Reshaping a nanobody against a DUF4387 domain-containing protein

A surface that mixes oily and charged side chains poses a chemical problem: a binder gains by shielding the oily groups from water, but pays for burying a charge without a partner. The site considered here, on a DUF4387 domain-containing protein, is such a surface, with leucine, valine and phenylalanine lying among arginine, lysine and aspartate on strands and loops.

The target sequence was: MSKLVELASTIRSKNAGVDHITFDILFSDPAAYEQVKASHVLTPERVAGLYHVAPERVVRFVTFDPARAIKFTIRRDQPSGSPGEGDVMGSQQYAPLLDLEVSG

The starting binder, a nanobody, was: EVQLVESGGGLVQPGGSLTLSCAASGFTSTFDFMAWYRQAPGKKRELVAGVFDDGLTNYMDSVKGRFTISRDNAKNSVYLQMNSLRAEDTAVYYCAAYFLTYNDETPDYWGQGTLVTVSS

Predicted complex (target, then binder):
Amino acid sequence: MSKLVELASTIRSKNAGVDHITFDILFSDPAAYEQVKASHVLTPERVAGLYHVAPERVVRFVTFDPARAIKFTIRRDQPSGSPGEGDVMGSQQYAPLLDLEVSG
Amino acid sequence: EVQLVESGGGLVQPGGSLTLSCAASGFTSTFDFMAWYRQAPGKKRELVAGVFDDGLTNYMDSVKGRFTISRDNAKNSVYLQMNSLRAEDTAVYYCAAYFLTYNDETPDYWGQGTLVTVSS
């Protein structure tokens, strides 16, 4: 078992508009990329669970083989009151991805 | 019709540098991903470097630290700065551009190619 952070060359997140956040996982090693894809450690359901959001909040999930990239987008939860206020997702962007256990 | 036009190839000695340029002709939306591929004689065409429209880059291992990819979204142009060139970098270099869809494996556009020869 390896951690995702040990297999990926880049793990990052960024805001995508006012209420979305996009995550990027890039791999320089083709074997590591294929291992992560085959493990299904990163799927829409798994990332929804990891980020404690309803599955429909994962509004985009793409595996892009030419760049050896897995990219997904989550629509932030909106707490009662105002947009952008005190959301766990705003304070814990890519960190939960680092220690994901990958089989193989 | 949209065409990708490369320039900047040529003959260079080992350790030398070249800058490849590629520009899209015609009107089109900003490409989601632009890349440089290369094909050496007798080998399969392989991705050398790519850059997403937000600036995120990826490189093959053998060129990391020596090559730098960049793009100009307004011009739909992509550039490859190649430093510390080696004989094994000799190939025809192709510009490629994508509008990403789910599970894309083939570029929407290819350039004609520009030859880079690294030789004493």

Residues are numbered sequentially along each chain, not by an antibody scheme, and the nanobody's three binding loops are called CDR1, CDR2 and CDR3. All structures and outcomes were computed rather than measured. Each round introduced mutations into the working design, the best binder up to that point. The starting nanobody could not be placed on the target with confidence, so it offered no contacts for comparison.

In round 1, grafting Thr30Ile onto CDR1 left the predicted grip on the target about the same. The isoleucine found no lasting partner on the target, so its added hydrophobic surface apparently went unused. The mutation was not kept.

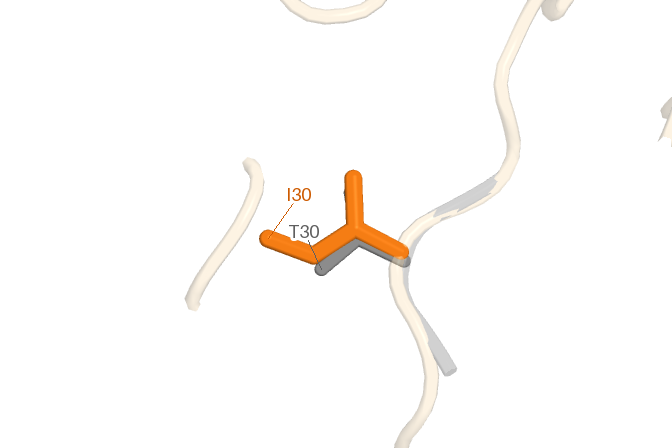
Thr30Ile, with the old binder laid onto the new pose, the old side chain gray and the new one orange; target residues, blue in close-ups, are too distant to appear here. In every panel, a dashed line is a polar contact in that particular model; the text follows the consensus of the predictions, so the two can differ.

In round 2, predicted binding with Thr106Ile, in CDR3, held roughly level. The binder's placement was uncertain with either side chain, and the starting sequence remained the working design.

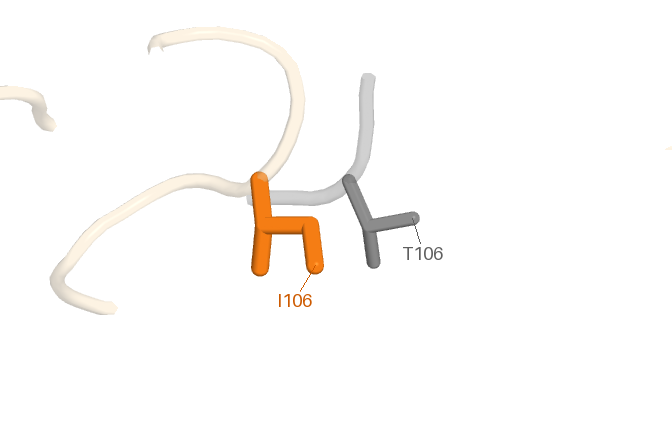
Thr106Ile, with no target residue near enough to be drawn.

Carrying Asp54Trp + Tyr98Val + Leu100Tyr in round 3, the binder formed a weaker predicted interaction than the working design. A CDR2 acid became a bulky ring, while CDR3 lost one aromatic group and gained another. No reliable pose explained the decline, and the set was discarded.

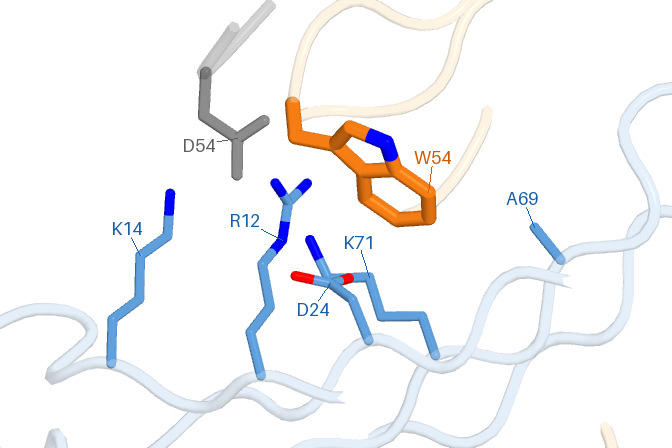
Asp54Trp beside target Arg12, Lys14, Asp24, Ala69 and Lys71.

In round 4, the binder bearing Leu56Trp was predicted to stick about as well as the working design. Enlarging this CDR2 side chain did not settle the nanobody into a definite position, and leucine stayed.

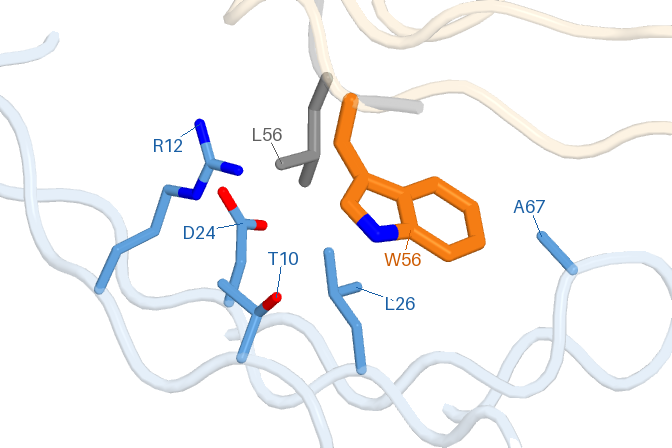
Leu56Trp with target Thr10, Arg12, Asp24, Leu26 and Ala67.

Swapped into the working design in round 5, Phe33Met + Leu56Tyr + Tyr59Lys impaired predicted binding. The set removed rings from CDR1 and CDR2, and added a new ring and a positive charge to CDR2. Without dependable contacts, the loss could not be traced to any one mutation, and none was kept.

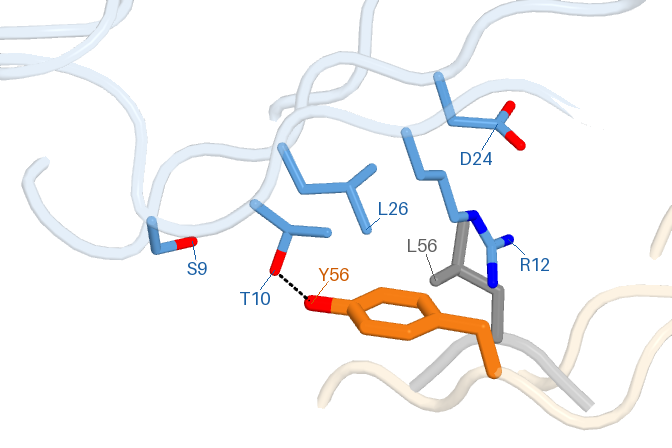
Leu56Tyr with target Ser9, Thr10, Arg12, Asp24 and Leu26.

In round 6, introducing Tyr98Leu loosened the modelled grip. Because this CDR3 mutation came alone, it suggested that the tyrosine's ring or hydroxyl offered something leucine lacked, although no trustworthy pose showed what. Tyrosine was retained.

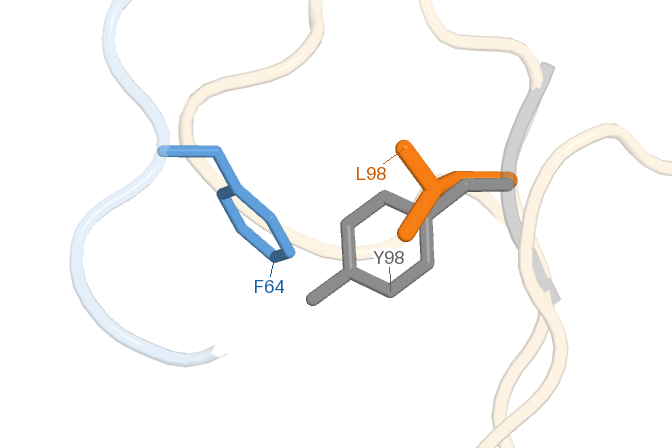
Tyr98Leu near target Phe64, with the old binder laid onto the new pose.

In round 7, computed binding with Leu56Tyr alone was about unchanged, and the pose remained unresolved. This hinted that the loss in round 5 involved the other two mutations, or their combination with this one. The working design stayed as it was.

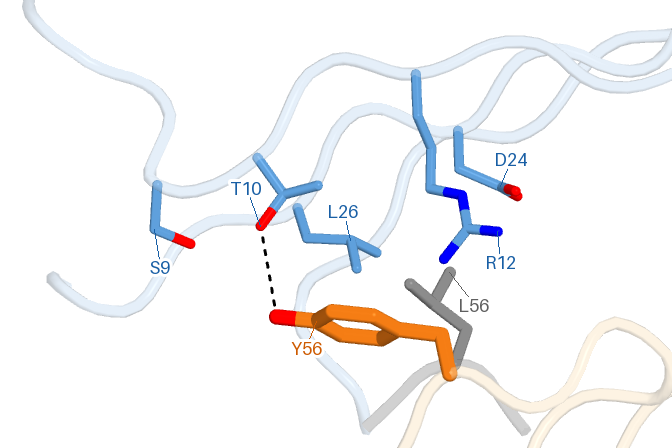
Leu56Tyr as a single mutation, with target Ser9, Thr10, Arg12, Asp24 and Leu26.

With Asp54Leu + Thr57Arg + Tyr98Leu in round 8, the binder formed a predicted interaction that roughly matched that of the working design. Here contacts could be read. Leu54 made a backbone hydrogen bond to target Arg12 and lay against target Lys14, Thr22 and Asp24. Arg57 only grazed target Leu26, and Leu98 rested on target Phe64. A definable pose thus did not by itself mean stronger predicted binding, and the set was left behind.

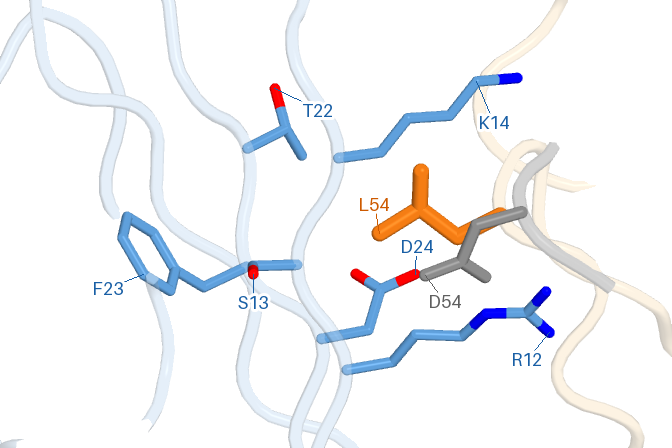
Asp54Leu among target Arg12, Lys14, Thr22 and Asp24, with the old binder laid onto the new pose.

In round 9, the binder bearing Phe52Asn + Asn103Asp + Glu105Asp was expected to stick less well than the working design. Losing a hydrophobic ring from CDR2 may have been costly, but CDR3 also gained a negative charge, and there was no credible pose to separate the effects. All three were dropped.

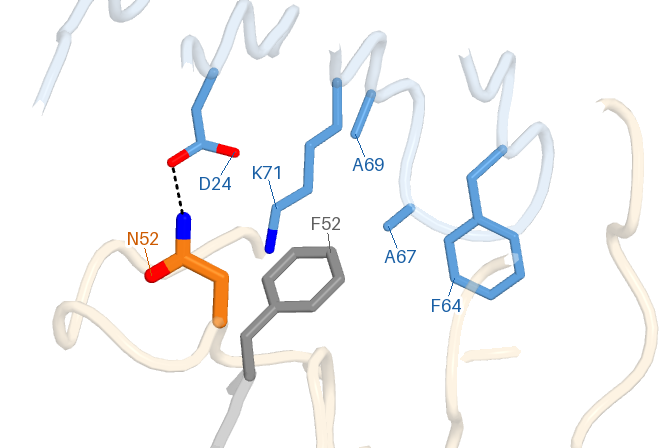
Phe52Asn with target Asp24, Phe64, Ala67, Ala69 and Lys71.

Placed in the working design in round 10, Asn58Lys + Tyr98Phe + Asp104Leu greatly boosted predicted binding, and an uncertain placement gave way to a defined one. In CDR2, Lys58 lay along target Leu26 and Ala67 and hydrogen-bonded to the backbone of target Phe27 and Ala67. Lysine suits such a spot because its hydrocarbon stem can cover nonpolar groups while its amine reaches backbone carbonyls, although here it also approached the like charge of target Arg68.

In CDR3, Phe98 pressed against target Phe64 and Pro66, and Leu104 against target Val62. Shedding a hydroxyl and a carboxylate plausibly made this oily patch easier to cover. The gain belonged to the three mutations together, and all entered the working design.

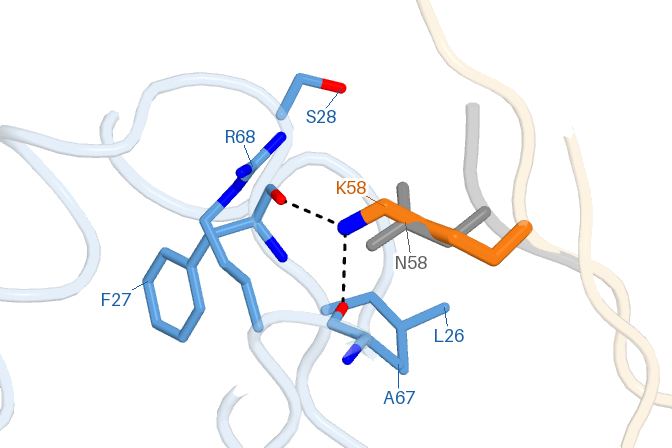
Asn58Lys with target Leu26, Phe27, Ser28, Ala67 and Arg68.

In round 11, grafting Thr106Ile + Pro107Leu onto CDR3 greatly tightened the predicted grip. Neither old residue had touched the target consistently. Ile106 now settled onto target Phe64 and Pro66, a good match for a wholly nonpolar side chain. Leu107 still had no stable partner, though removing proline may have freed the loop to adjust.

Elsewhere, binder Tyr37, in the framework, gained a hydrogen bond to the backbone of target Pro66, and binder Leu100 shifted from target Phe64 to Val62. Binder Leu104 left that valine, and binder Lys64 lost a hydrogen bond to target Ser28. Since Thr106Ile alone had made little difference in round 2, any benefit from it probably depended on Leu107 or the round 10 mutations. Both new mutations were carried forward.

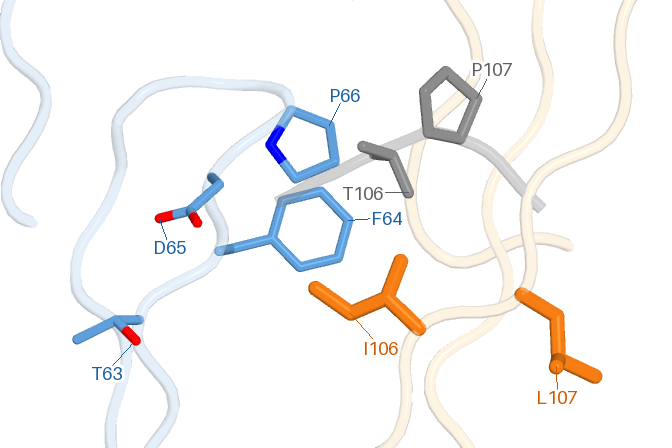
Thr106Ile + Pro107Leu near target Thr63, Phe64, Asp65 and Pro66, with the old binder laid onto the new pose.

In round 12, predicted binding with Asp54Ser + Leu56Phe + Ile106Pro worsened sharply. In the working design, Asp54 made a backbone hydrogen bond to target Lys14, Leu56 fitted against target Arg12, Asp24 and Leu26, and Ile106 covered target Phe64 and Pro66. The variant could no longer be placed reliably. Proline may have distorted CDR3, or phenylalanine crowded CDR2, but neither was tested alone. The set was rejected.

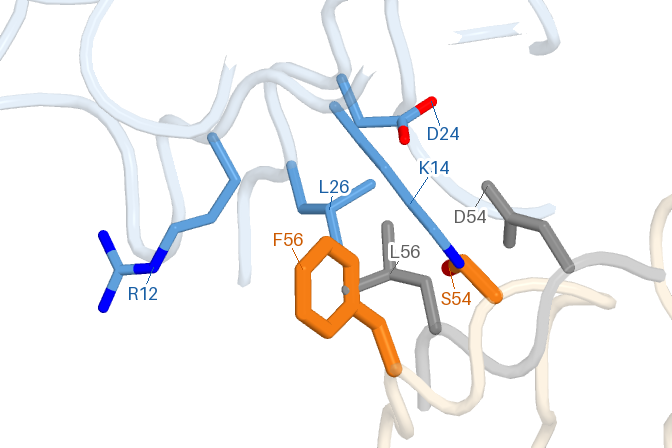
Asp54Ser + Leu56Phe with target Arg12, Lys14, Asp24 and Leu26.

Carrying Leu100Ile in round 13, the binder formed a stronger predicted interaction than the working design. The leucine had leaned on target Arg60 and Val62. Isoleucine instead reached target Phe64 and made a backbone hydrogen bond to target Arg60, and neighbouring binder Thr101 gained one to the same arginine. The two side chains are equal in size, but isoleucine branches nearer the backbone and favors an extended chain, which may have aligned this stretch of CDR3 for hydrogen bonding. The mutation was kept.

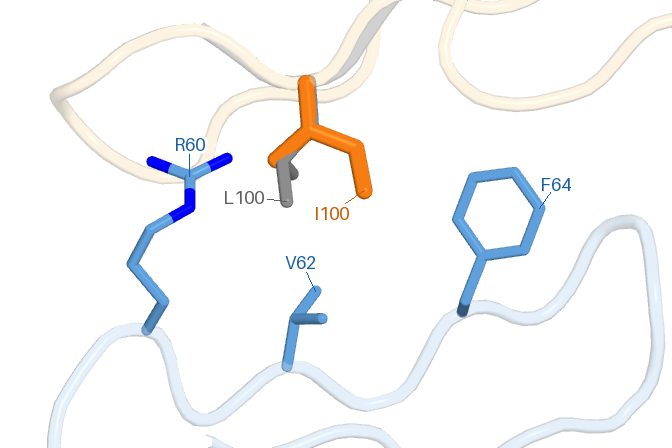
Leu100Ile with target Arg60, Val62 and Phe64.

In round 14, the binder bearing Phe52Tyr + Leu56Ile + Ile106Phe was predicted to stick far worse than the working design, and its pose became uncertain. Phe52 had nestled among target Leu26, Phe64, Ala67 and Lys71, where an added hydroxyl might be buried without a partner. The other mutations reshaped side chains already in contact with the target. Each looked conservative, yet the combination was not tolerated and was discarded.

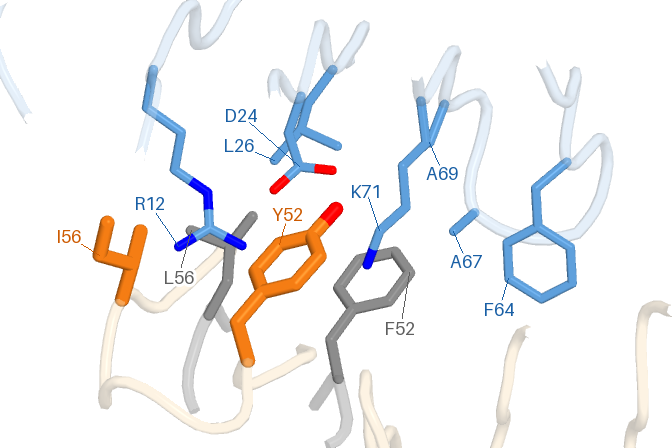
Phe52Tyr + Leu56Ile with target Arg12, Asp24, Leu26, Phe64, Ala67 and Lys71.

Swapped into the working design in round 15, Asp54Gln + Leu56Gln + Tyr102Gln severely impaired modelled binding. By this stage Asp54 formed a salt bridge with target Arg12, despite lying near target Asp24, whereas Gln54 offered a backbone hydrogen bond to target Lys14. Gln56 still touched target Arg12 and Leu26 and hydrogen-bonded to the arginine, but lacked leucine's contact with target Asp24. Binder position 102 merely brushed target Arg60 either way, while binder Thr101 lost its backbone bond to that residue. The new polar contacts apparently did not repay these losses, and the set was dropped.

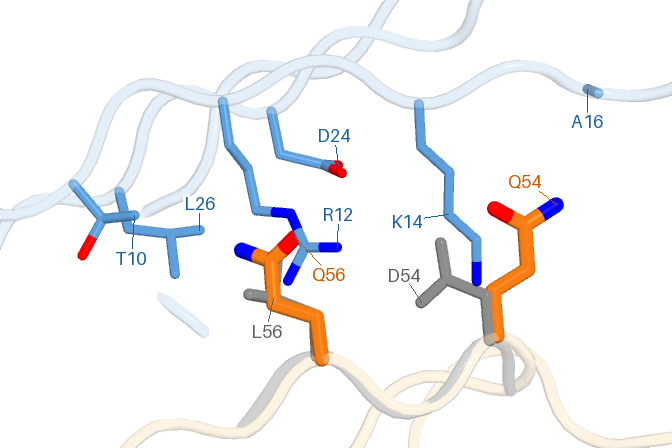
Asp54Gln + Leu56Gln with target Arg12, Lys14, Asp24 and Leu26.

In round 16, adding Phe33Trp + Tyr102Trp left the predicted grip essentially unchanged. In CDR1, Trp33 met target Phe64 and Ala67 as phenylalanine had, and in CDR3, Trp102 skimmed target Arg60 as tyrosine had. Binder Lys58 lost its packing against target Ala67. The larger rings found no new partners and were not adopted.

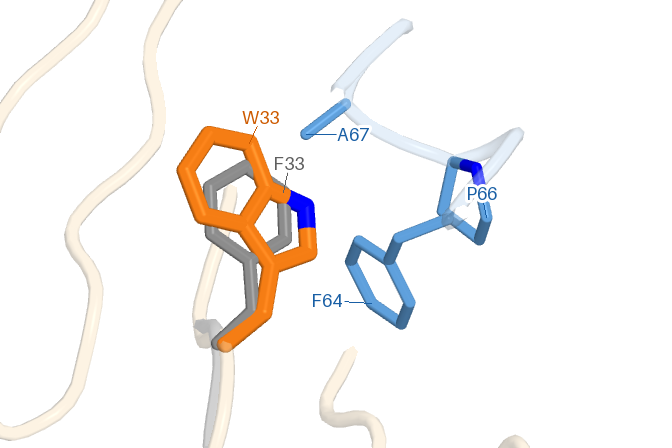
Phe33Trp with target Phe64, Pro66 and Ala67.

In round 17, computed binding with Phe33Tyr + Phe52Val fell steeply. Tyr33 kept the contacts with target Phe64 and Ala67 and added Pro66, but Val52 scarcely reached target Leu26 and lost the ring's other partners. Binder Asp54 gained a salt bridge with target Lys14, yet binder Leu56 and Lys58 no longer packed against target Asp24 and Ala67, respectively, and binder Thr101 lost its bond to target Arg60. A gap left by Phe52 seemed the likeliest cause, consistent with rounds 9 and 14, though that position was never mutated alone. Neither mutation was kept.

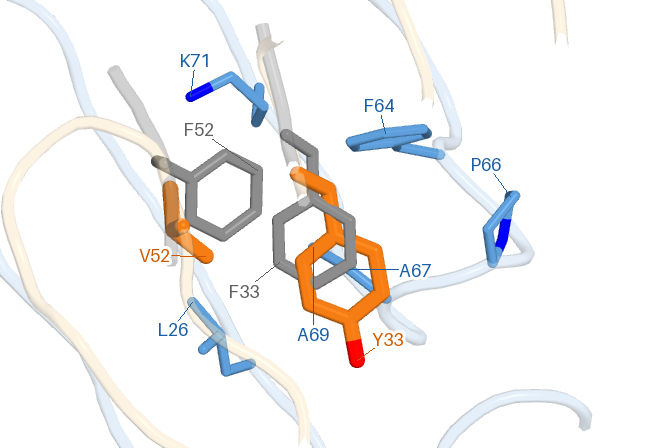
Phe33Tyr + Phe52Val with target Leu26, Phe64, Pro66, Ala67, Ala69 and Lys71.

Carrying Leu56Gly + Ile100Tyr + Leu104Tyr in round 18, the binder formed a far weaker predicted interaction and lost its defined pose. Glycine removed the side chain that had lain on target Arg12, Asp24 and Leu26. Bulkier tyrosines replaced Ile100, which had engaged target Arg60 and Phe64, and Leu104, which had come to rest on that arginine. Lost packing in one loop and crowding in the other were both plausible, and the working design was retained.

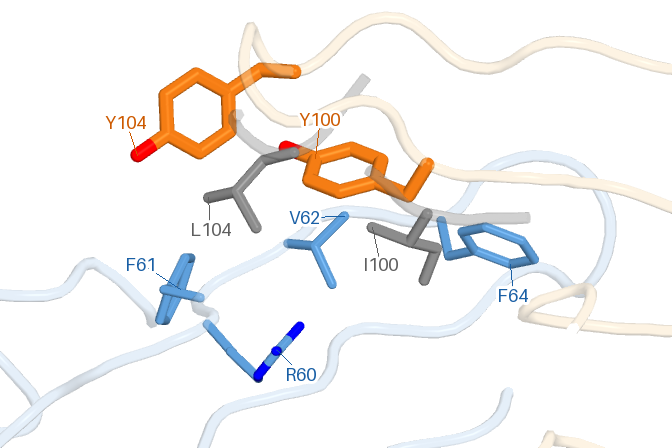
Ile100Tyr + Leu104Tyr with target Arg60, Phe61, Val62 and Phe64.

The best design overall was the one reached in round 13, carrying Asn58Lys + Tyr98Phe + Leu100Ile + Asp104Leu + Thr106Ile + Pro107Leu. It had a confidently modelled interface and was predicted to bind far better than the starting nanobody.

Its sequence was: EVQLVESGGGLVQPGGSLTLSCAASGFTSTFDFMAWYRQAPGKKRELVAGVFDDGLTKYMDSVKGRFTISRDNAKNSVYLQMNSLRAEDTAVYYCAAFFITYNLEILDYWGQGTLVTVSS

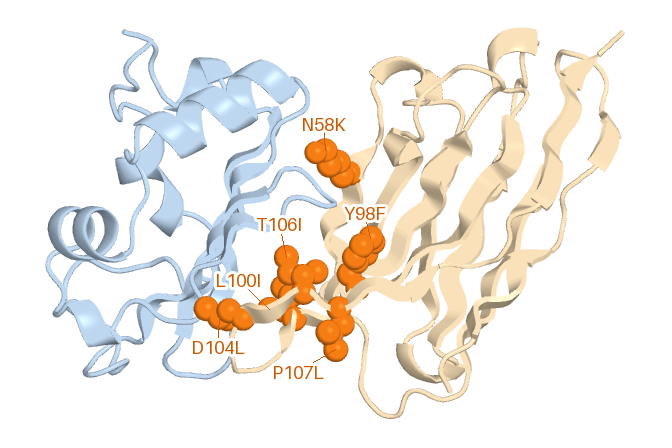
The whole final complex, with the target pale blue, the binder pale orange and the side chains that differ from the start shown as orange spheres.

Against this target, the predictions favor a nonpolar cluster around target Phe64, Pro66 and Ala67, built from binder Phe33, Phe52, Phe98, Ile100 and Ile106. Tryptophan appeared acceptable at binder position 33, and isoleucine over leucine at 100 was the only gain traced to a single mutation. Beside this cluster they favor binder Leu56 and Lys58 over target Leu26, Leu104 against target Arg60, and Asp54 paired with target Arg12. Hydrogen bonds involving backbone complete the interface, linking binder Lys58 to target Phe27 and Ala67, binder Tyr37 to target Pro66, and binder Ile100 and Thr101 to target Arg60.

The predictions give no reason to enlarge binder positions 30 or 102, which hardly engaged the target. They disfavor combinations that replace binder Phe52, make Leu56 polar or tiny, remove the charge of Asp54, put proline or phenylalanine at 106, or put tyrosines at 100 and 104, although each of those warnings rests on mutations made together.